Student: What surface of the target does this nanobody cover? The target is a DEAD/DEAH box helicase family protein from Roseburia, possibly just one domain.

Target: MTRAGTGKTYASAFAMRELGFRRVLFLVHRGQLARQTRKSYEKVFANTVSMGLVGAGYHEYEADYVFATVQTLNRDEHLLQYAKDAFDCIVLDDERVIIRTKLEKPSKIKGLALI

Starting nanobody: EVQLVESGGGLVQAGGSLRLSCAASGFTVSIAGMYWYRQAPGKEREWVAAIGSGGLLLYADSVKGRFTISRDNSKNTVYLQMNSLKPEDTAVYYCNVLRYDSDGRHHDYWGQGTQVTVSS

Computed backbone of the complex, before any changes:
Amino acid sequence: MTRAGTGKTYASAFAMRELGFRRVLFLVHRGQLARQTRKSYEKVFANTVSMGLVGAGYHEYEADYVFATVQTLNRDEHLLQYAKDAFDCIVLDDERVIIRTKLEKPSKIKGLALI
Amino acid sequence: EVQLVESGGGLVQAGGSLRLSCAASGFTVSIAGMYWYRQAPGKEREWVAAIGSGGLLLYADSVKGRFTISRDNSKNTVYLQMNSLKPEDTAVYYCNVLRYDSDGRHHDYWGQGTQVTVSS
């Protein structure tokens, strides 16, 4: 069984590294995928940036790369921890990137490019 | 000192083409992610295209298939080839690089911009 999303996850990680982004918000619809994606990114980046989870009991807001669900970041409790310009890039479901835009509720976000 | 200088803008009829250039100094374009942005009157600046240090190419959906970002490392220059231009592409186009210092603080460097005007 191929692990669905593994190729997309590594492709997005390589893209972030090539683009030089150090502050990235990674949004997915499921917490398990957020945790799996963090794990994959750790392999690509080899501790050159910090990785953190937000939501489901995690409060690692200060990490360079933050992994969260859309539902988590739709809550002001978590969203308002961040300045509007806190991230260089927002990655949505390993598919679309939003480069250098103001942070807003994820339910309102439209991706600007496909990875 | 990092410096970016755009050129190649102008007035063109819809359906036409232009090539923008961004001459960089103070760093090597081949080791950085490089970006094109644009800003139309009364609108916020929006991202258009990116070229990664390893050659990755990304485009905003509104320009994909019409615009091509490229670079010439021997001239330390990034290009934006714009084809099939539409009136909606009218804007000031900016070259951009994002750099980080040793403390992890980011620094945005922008060129002066070059005007592109597409007449119907």
């Amino acid at each position: 069984m191929t692990r669905a999303g593994t190729g997309k996850t590594y492709a997005s990680a390589f893209a972030m590294r090539e683009l030089g982004f150090r502050r990235v918000l990674f949004l997915v619809h499921r917490g398990q995928l957020a945790r799996q994606t963090r794990k994959s990114y750790e392999k690509v980046f080899a501790n050159t940036v910090s990785m953190g989870l937000v939501g489901a009991g995690y409060h690692e807001y200060e990490a360079d790369y933050v992994f969260a669900t859309v539902q988590t970041l739709n809550r002001d409790e978590h969203l308002l921890q961040y300045a509007k310009d806190a991230f260089d890039c927002i990655v949505l479901d390993d598919e679309r990137v939003i480069i250098r835009t103001k942070l807003e509720k994820p339910s309102k976000i439209k991706g600007l490019a496909l990875i | 000192e990092v410096q970016l200088v755009e050129s190649g803008g102008g007035l063109v009829q819809a359906g036409g083409s232009l090539r923008l250039s961004c001459a960089a100094s103070g760093f090597t374009v081949s080791i950085a992610g490089m970006y094109w942005y644009r800003q139309a009157p009364g609108k916020e600046r929006e991202w258009v295209a990116a070229i990664g240090s390893g050659g990755l190419l990304l485009y905003a959906d509104s320009v994909k298939g019409r615009f091509t970002i490229s670079r010439d490392n021997s001239k330390n220059t990034v290009y934006l080839q714009m084809n099939s231009l539409k009136p909606e592409d009218t804007a000031v186009y900016y070259c951009n690089v994002l750099r980080y210092d040793s403390d992890g603080r980011h620094h945005d460097y922008w060129g002066q911009g070059t005007q592109v005007t597409v007449s119907s």

Tutor: Numbering sequentially along each chain, it covers the target's helix end at A15 to L19, the loop from G20 to R22, and a neighboring patch including I99, R100 and L112. The CDRs meet the helix and loop, while the framework meets the patch. All structures and binding effects here are computed, and only experiments could confirm them.

Student: What does S53R+Y100W do? In CDR2, S53 hydrogen-bonds to the target's E18 backbone. In CDR3, Y100 lies against the target's R22 and hydrogen-bonds to its backbone and to D88.

Tutor: Predicted affinity decreases sharply. No reliable binding pose emerges, and neither mutation can be blamed individually.

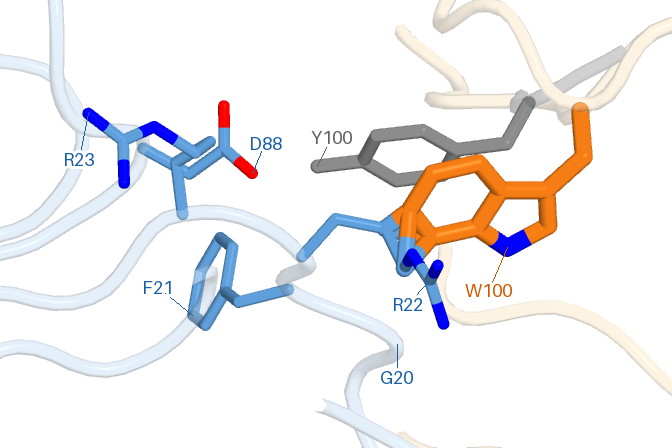
Y100W near target R22 and D88, with the old side chain gray, the new one orange and target residues blue. The close-ups each come from a single predicted structure, whose polar contacts are dashed; some don't hold up in repeat predictions, and the text doesn't count them.

Student: And R99W, at a CDR3 position with no lasting target contact?

Tutor: It outperforms the start in silico and becomes the running best. W99 makes no lasting contact either, but its neighbors shift. Binder L98 and H106 gain target G20, and Y100 trades packing on target R22 for V49. Binder L98 also leaves target D88, and D61 loses its backbone bond to target L112. The tryptophan may act indirectly, by reshaping CDR3.

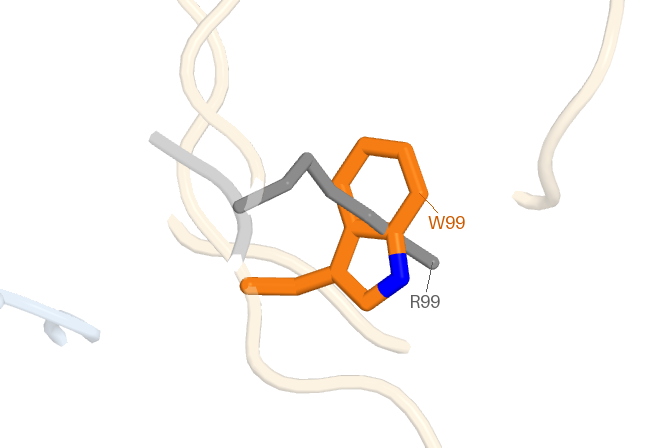
R99W, with the old binder overlaid on the new pose and no target residue close enough to draw.

Student: With W99 carried forward, how does G54R fare? This CDR2 glycine bonds to target E18 through its backbone.

Tutor: Computed binding is essentially unchanged, so G54 stays. The backbone bond survives, but R54 sits near the target's similarly charged R17, and binder L58 loses contact with target A113. The arginine seems tolerated without adding anything.

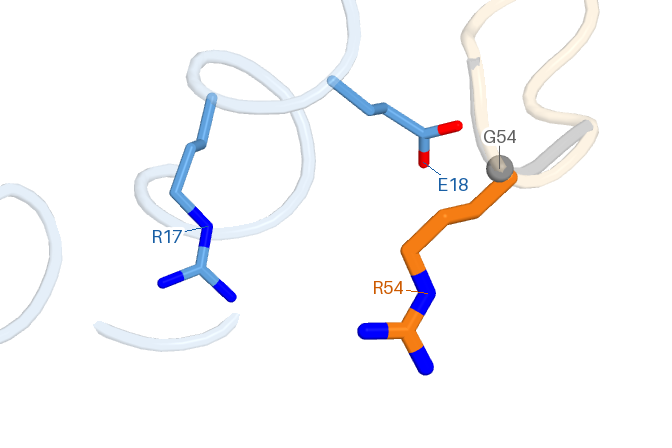
G54R beside target R17 and E18.

Student: L56 in CDR2 rests against target A15 and L19, and its backbone bonds to E18. What about L56F?

Tutor: It ranks far lower, with no dependable pose. Phenylalanine is still hydrophobic, but its broad, rigid ring may fit poorly against the helix.

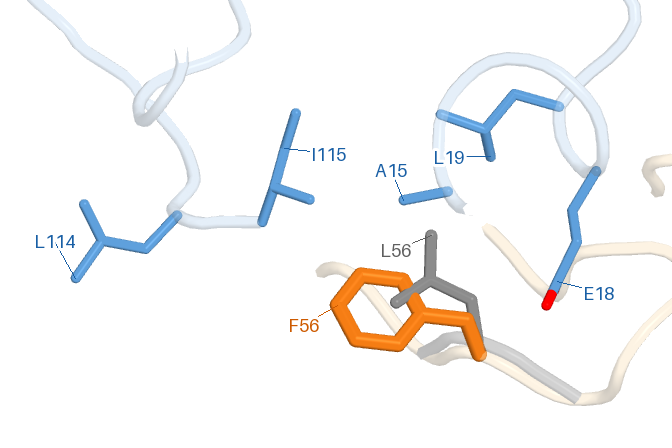
L56F overlaid on the earlier pose, near target A15, E18 and L19.

Student: What does S53R+Y100W do with W99 present? S53 still bonds to target E18, while Y100 now touches V49.

Tutor: This time it ranks level with the running best and is not kept. W100 spreads over target G20, R22, V49 and D64 and bonds to the F21 backbone, while binder H106 gains a bond to the R22 backbone. R53 keeps one backbone bond to target E18 and leans against it, but approaches R17. A gain may be canceling a loss.

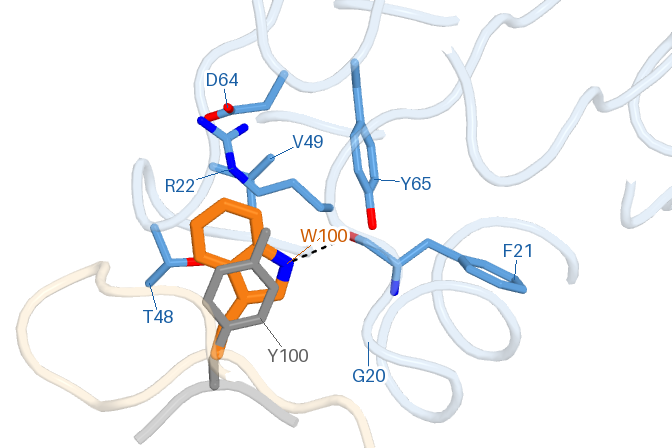
Y100W among target G20, F21, R22, V49 and D64.

Student: And S53R alone, replacing that serine at target E18?

Tutor: Computed binding goes down steeply. R53 again contacts E18 and sits near the positive R17, and binder G55 loses its backbone bond to E18. Bulk and repulsion may disturb this tight turn. The comparison suggests that W100 compensates in the paired variant.

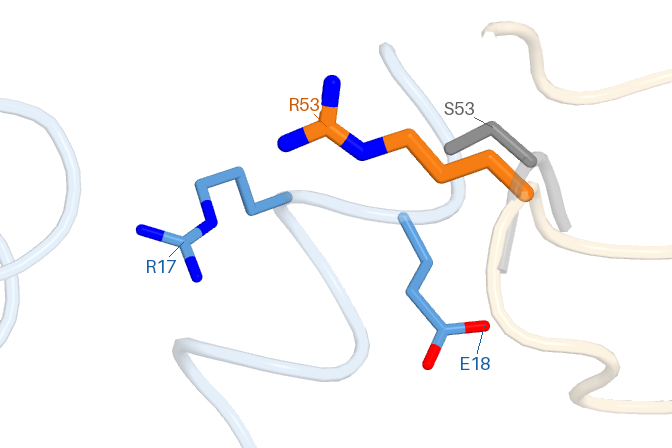
S53R beside target R17 and E18.

Student: How about Y35N+G54D? Y35 in CDR1 covers target L19 and F21 and bonds to the L19 backbone, while G54 bonds to E18.

Tutor: The variant underperforms badly in silico, and its placement is uncertain. Asparagine gives up the ring's hydrophobic surface, and aspartate brings negative charge toward E18. Either could be responsible.

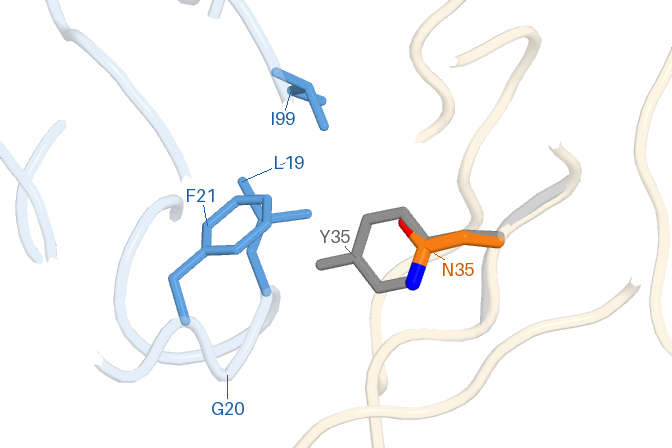
Y35N overlaid on the earlier pose, near target L19 and F21.

Student: What happens with L56Q+N96R? L56 touches target A15 and L19, whereas N96 in CDR3 has no consistent contact.

Tutor: Predicted affinity decreases greatly, leaving no trustworthy pose. A polar glutamine probably suits that hydrophobic spot poorly, though the arginine could also contribute.

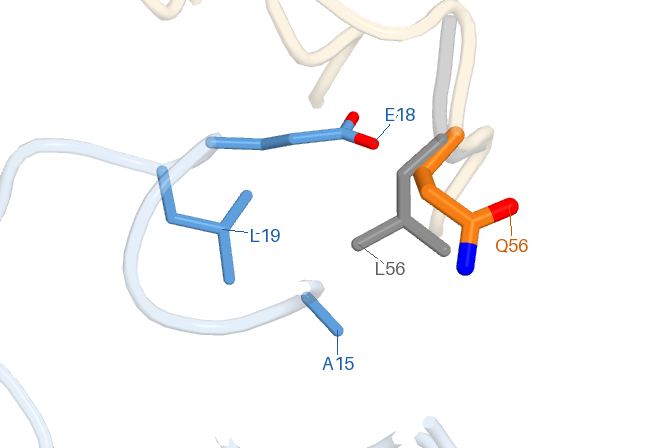
L56Q overlaid on the earlier pose, near target A15, E18 and L19.

Student: And S53R+G54R, changing two neighbors that both bond to target E18?

Tutor: It ranks much lower. Both arginines lie against E18 and keep backbone bonds to it, but neither forms a salt bridge, and R53 is near target R17. Since G54R alone is neutral and S53R alone is costly, R53 is the likelier cause.

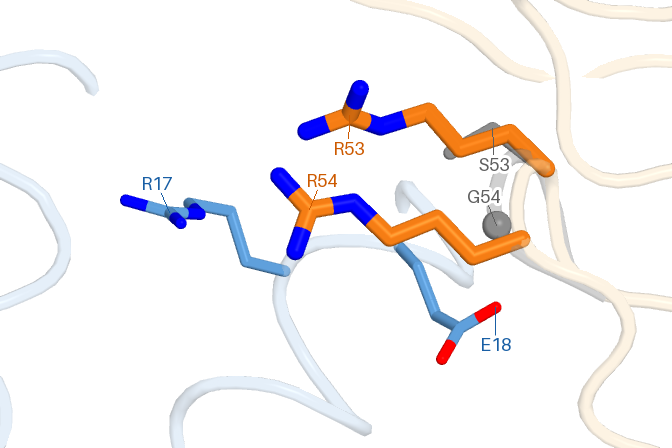
S53R+G54R beside target R17 and E18.

Student: L98 in CDR3 sits against target G20 and F21. What does L98V do?

Tutor: Computed binding goes down a long way, and the model finds no convincing pose. Valine is shorter and branches close to the backbone, so it may fail to reach the target's loop.

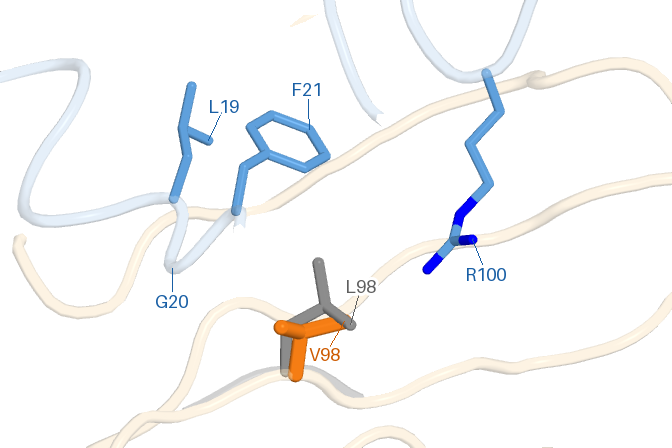
L98V overlaid on the earlier pose, near target G20 and F21.

Student: What about Y100F, at the tyrosine touching target V49?

Tutor: Predicted affinity decreases markedly, with no reliable pose. Only a hydroxyl is removed, and it has no steady bond to the target in the running best, so the contacts don't explain this. Tryptophan lacks that hydroxyl too, yet can be accommodated.

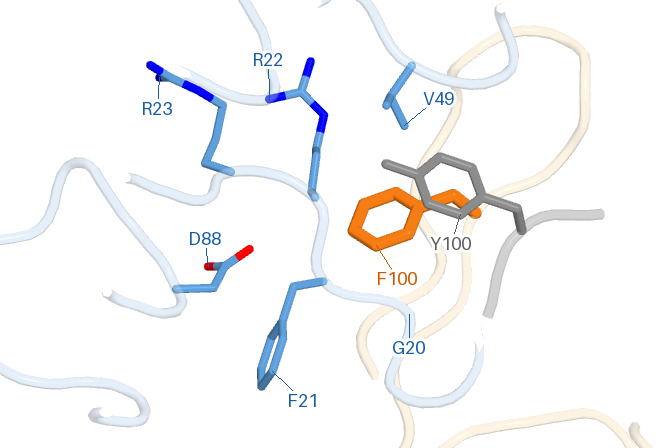
Y100F overlaid on the earlier pose, near target R22, V49 and D88.

Student: And L56I, swapping the leucine on target A15 and L19 for its isomer?

Tutor: It underperforms heavily in silico and cannot be placed with confidence. Size and hydrophobicity are preserved, so, taken with the phenylalanine and glutamine variants, this suggests that leucine's particular shape matters.

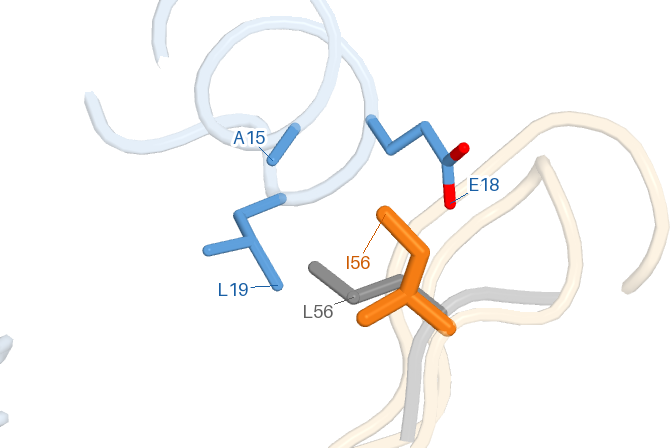
L56I overlaid on the earlier pose, near target A15, E18 and L19.

Student: How does G55D+N96D fare? G55 in CDR2 bonds to target E18 through its backbone, and N96 has no regular partner.

Tutor: It ranks far lower, without a credible pose. Aspartate at 55 might repel E18 or strain a turn that needs glycine's flexibility, but its effect cannot be separated from that of N96D.

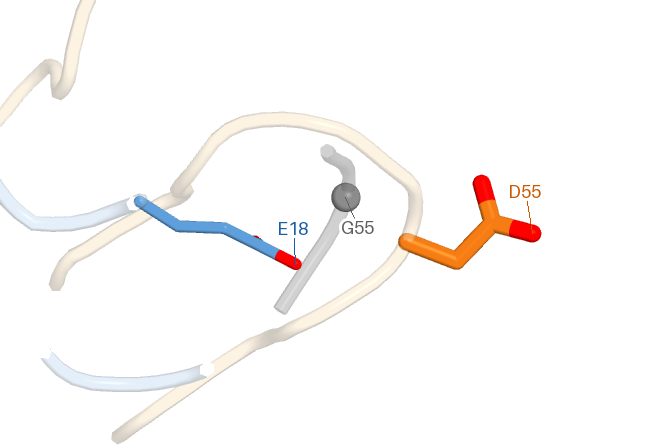
G55D overlaid on the earlier pose, beside target E18.

Student: A32 in CDR1 only grazes target E18. What does A32M do?

Tutor: Computed binding goes down drastically, and no clear pose remains. So faint a contact explains little, though methionine might crowd the nanobody's own loops.

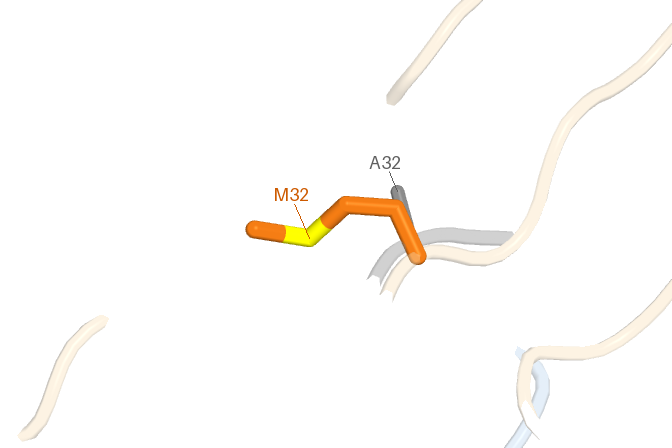
A32M overlaid on the earlier pose, with no target residue close enough to draw.

Student: And H106I? This CDR3 histidine bonds to the target's G20 backbone and rests against R22.

Tutor: Predicted affinity decreases steeply, and the pose becomes uncertain. Isoleucine's side chain cannot hydrogen-bond, so it is probably a poor partner for the loop's exposed backbone.

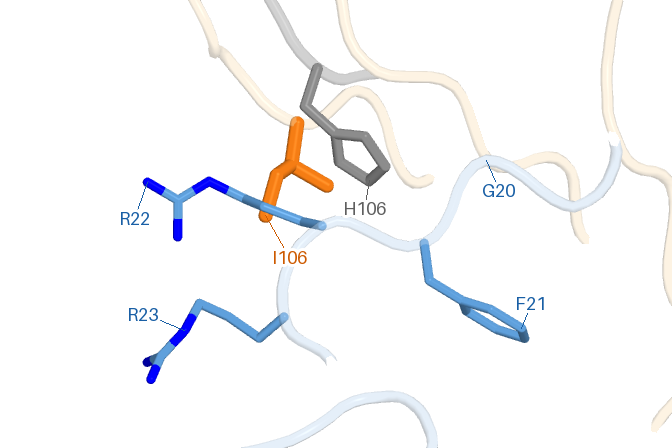
H106I overlaid on the earlier pose, near target G20 and R22.

Student: What about Y35D+L58R? Y35 covers target L19 and F21, and L58 in CDR2 touches L19, A113 and I115.

Tutor: The variant ranks much lower and has no dependable pose. Both mutations put charges against hydrophobic surface, where shedding water is costly, so either or both may be at fault.

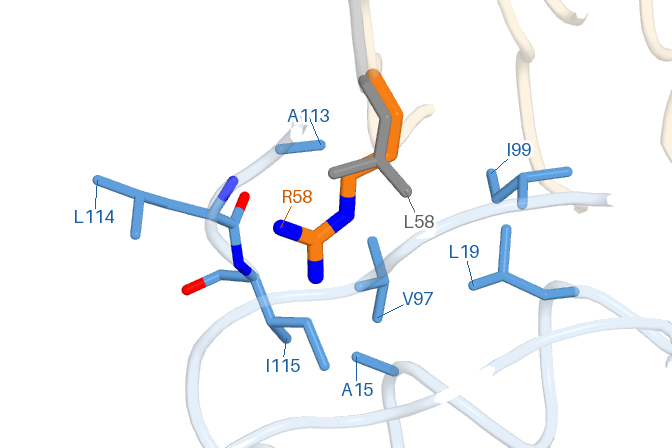
L58R overlaid on the earlier pose, near target L19, A113 and I115.

Student: How does G54R+Y100W do? G54 has its backbone bond to target E18, and Y100 its contact with V49.

Tutor: It outperforms the running best in silico, and both mutations are carried forward. W100 covers target G20, R22, V49 and D64 and bonds to the F21 backbone, while binder H106 adds a bond to the R22 backbone. R54 keeps its E18 bond despite nearby R17, and binder L58 loses target A113. With G54R neutral by itself, the larger indole ring is the likelier source of the gain, although Y100W is never tested alone.

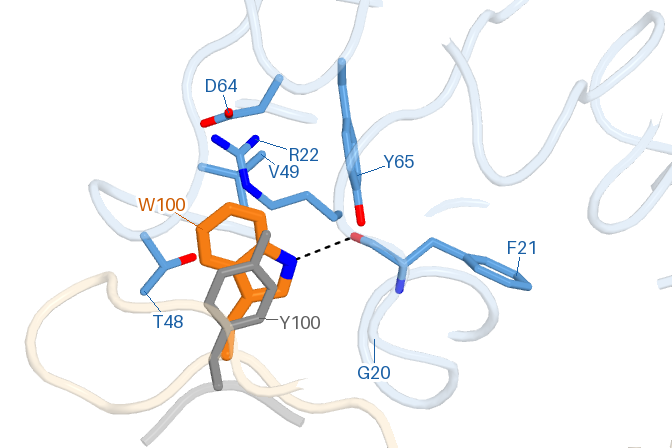
Y100W surrounded by target G20, F21, R22, V49 and D64.

Student: And L58F+N96W on that background? L58 now touches just target L19, and N96 brushes target R100.

Tutor: Computed binding goes down sharply, with no convincing pose. Two larger rings may overcrowd the interface, but their effects cannot be told apart.

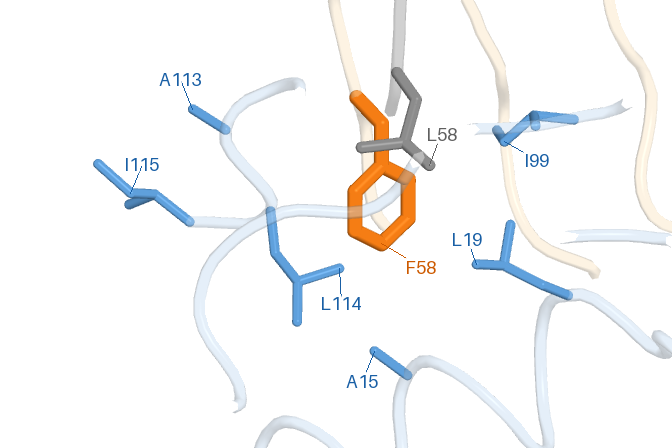
L58F near target L19, A113 and I115.

Student: Which design is best overall?

Tutor: The one carrying G54R+R99W+Y100W. It ranks far higher than the start, and its predicted interface is confident.

Final nanobody: EVQLVESGGGLVQAGGSLRLSCAASGFTVSIAGMYWYRQAPGKEREWVAAIGSRGLLLYADSVKGRFTISRDNSKNTVYLQMNSLKPEDTAVYYCNVLWWDSDGRHHDYWGQGTQVTVSS

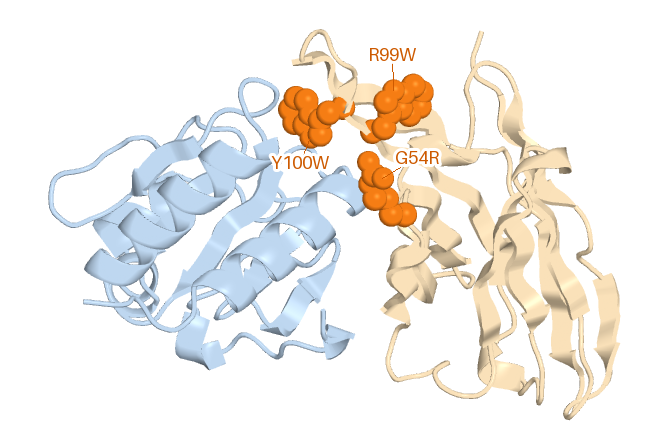
The final complex, with the target pale blue, the binder pale orange and the mutated side chains as orange spheres.

Student: So what does this target want from a binder?

Tutor: The predictions favor a CDR2 turn whose backbone, from 53 to 56, bonds to target E18, with a small serine at 53. Around target L19 and F21, they favor fitted hydrophobic side chains: leucines at binder 56 and 98, and probably Y35 and L58, which are only changed in pairs.

At the target's G20 to R22 loop, they favor rings that both pack and hydrogen-bond, namely binder W100 and H106, with W99 apparently helping indirectly. Binder W47 against target I99, and Y37 and D108 against target R100, complete the interface but are untested.

The predictions argue against arginine at binder 53, although it is tolerated at 54, and against methionine at 32 or phenylalanine at 100. They also discourage reshaping the leucines at 56 and 98 and, less certainly, placing charges on the hydrophobic patch or acids beside target E18.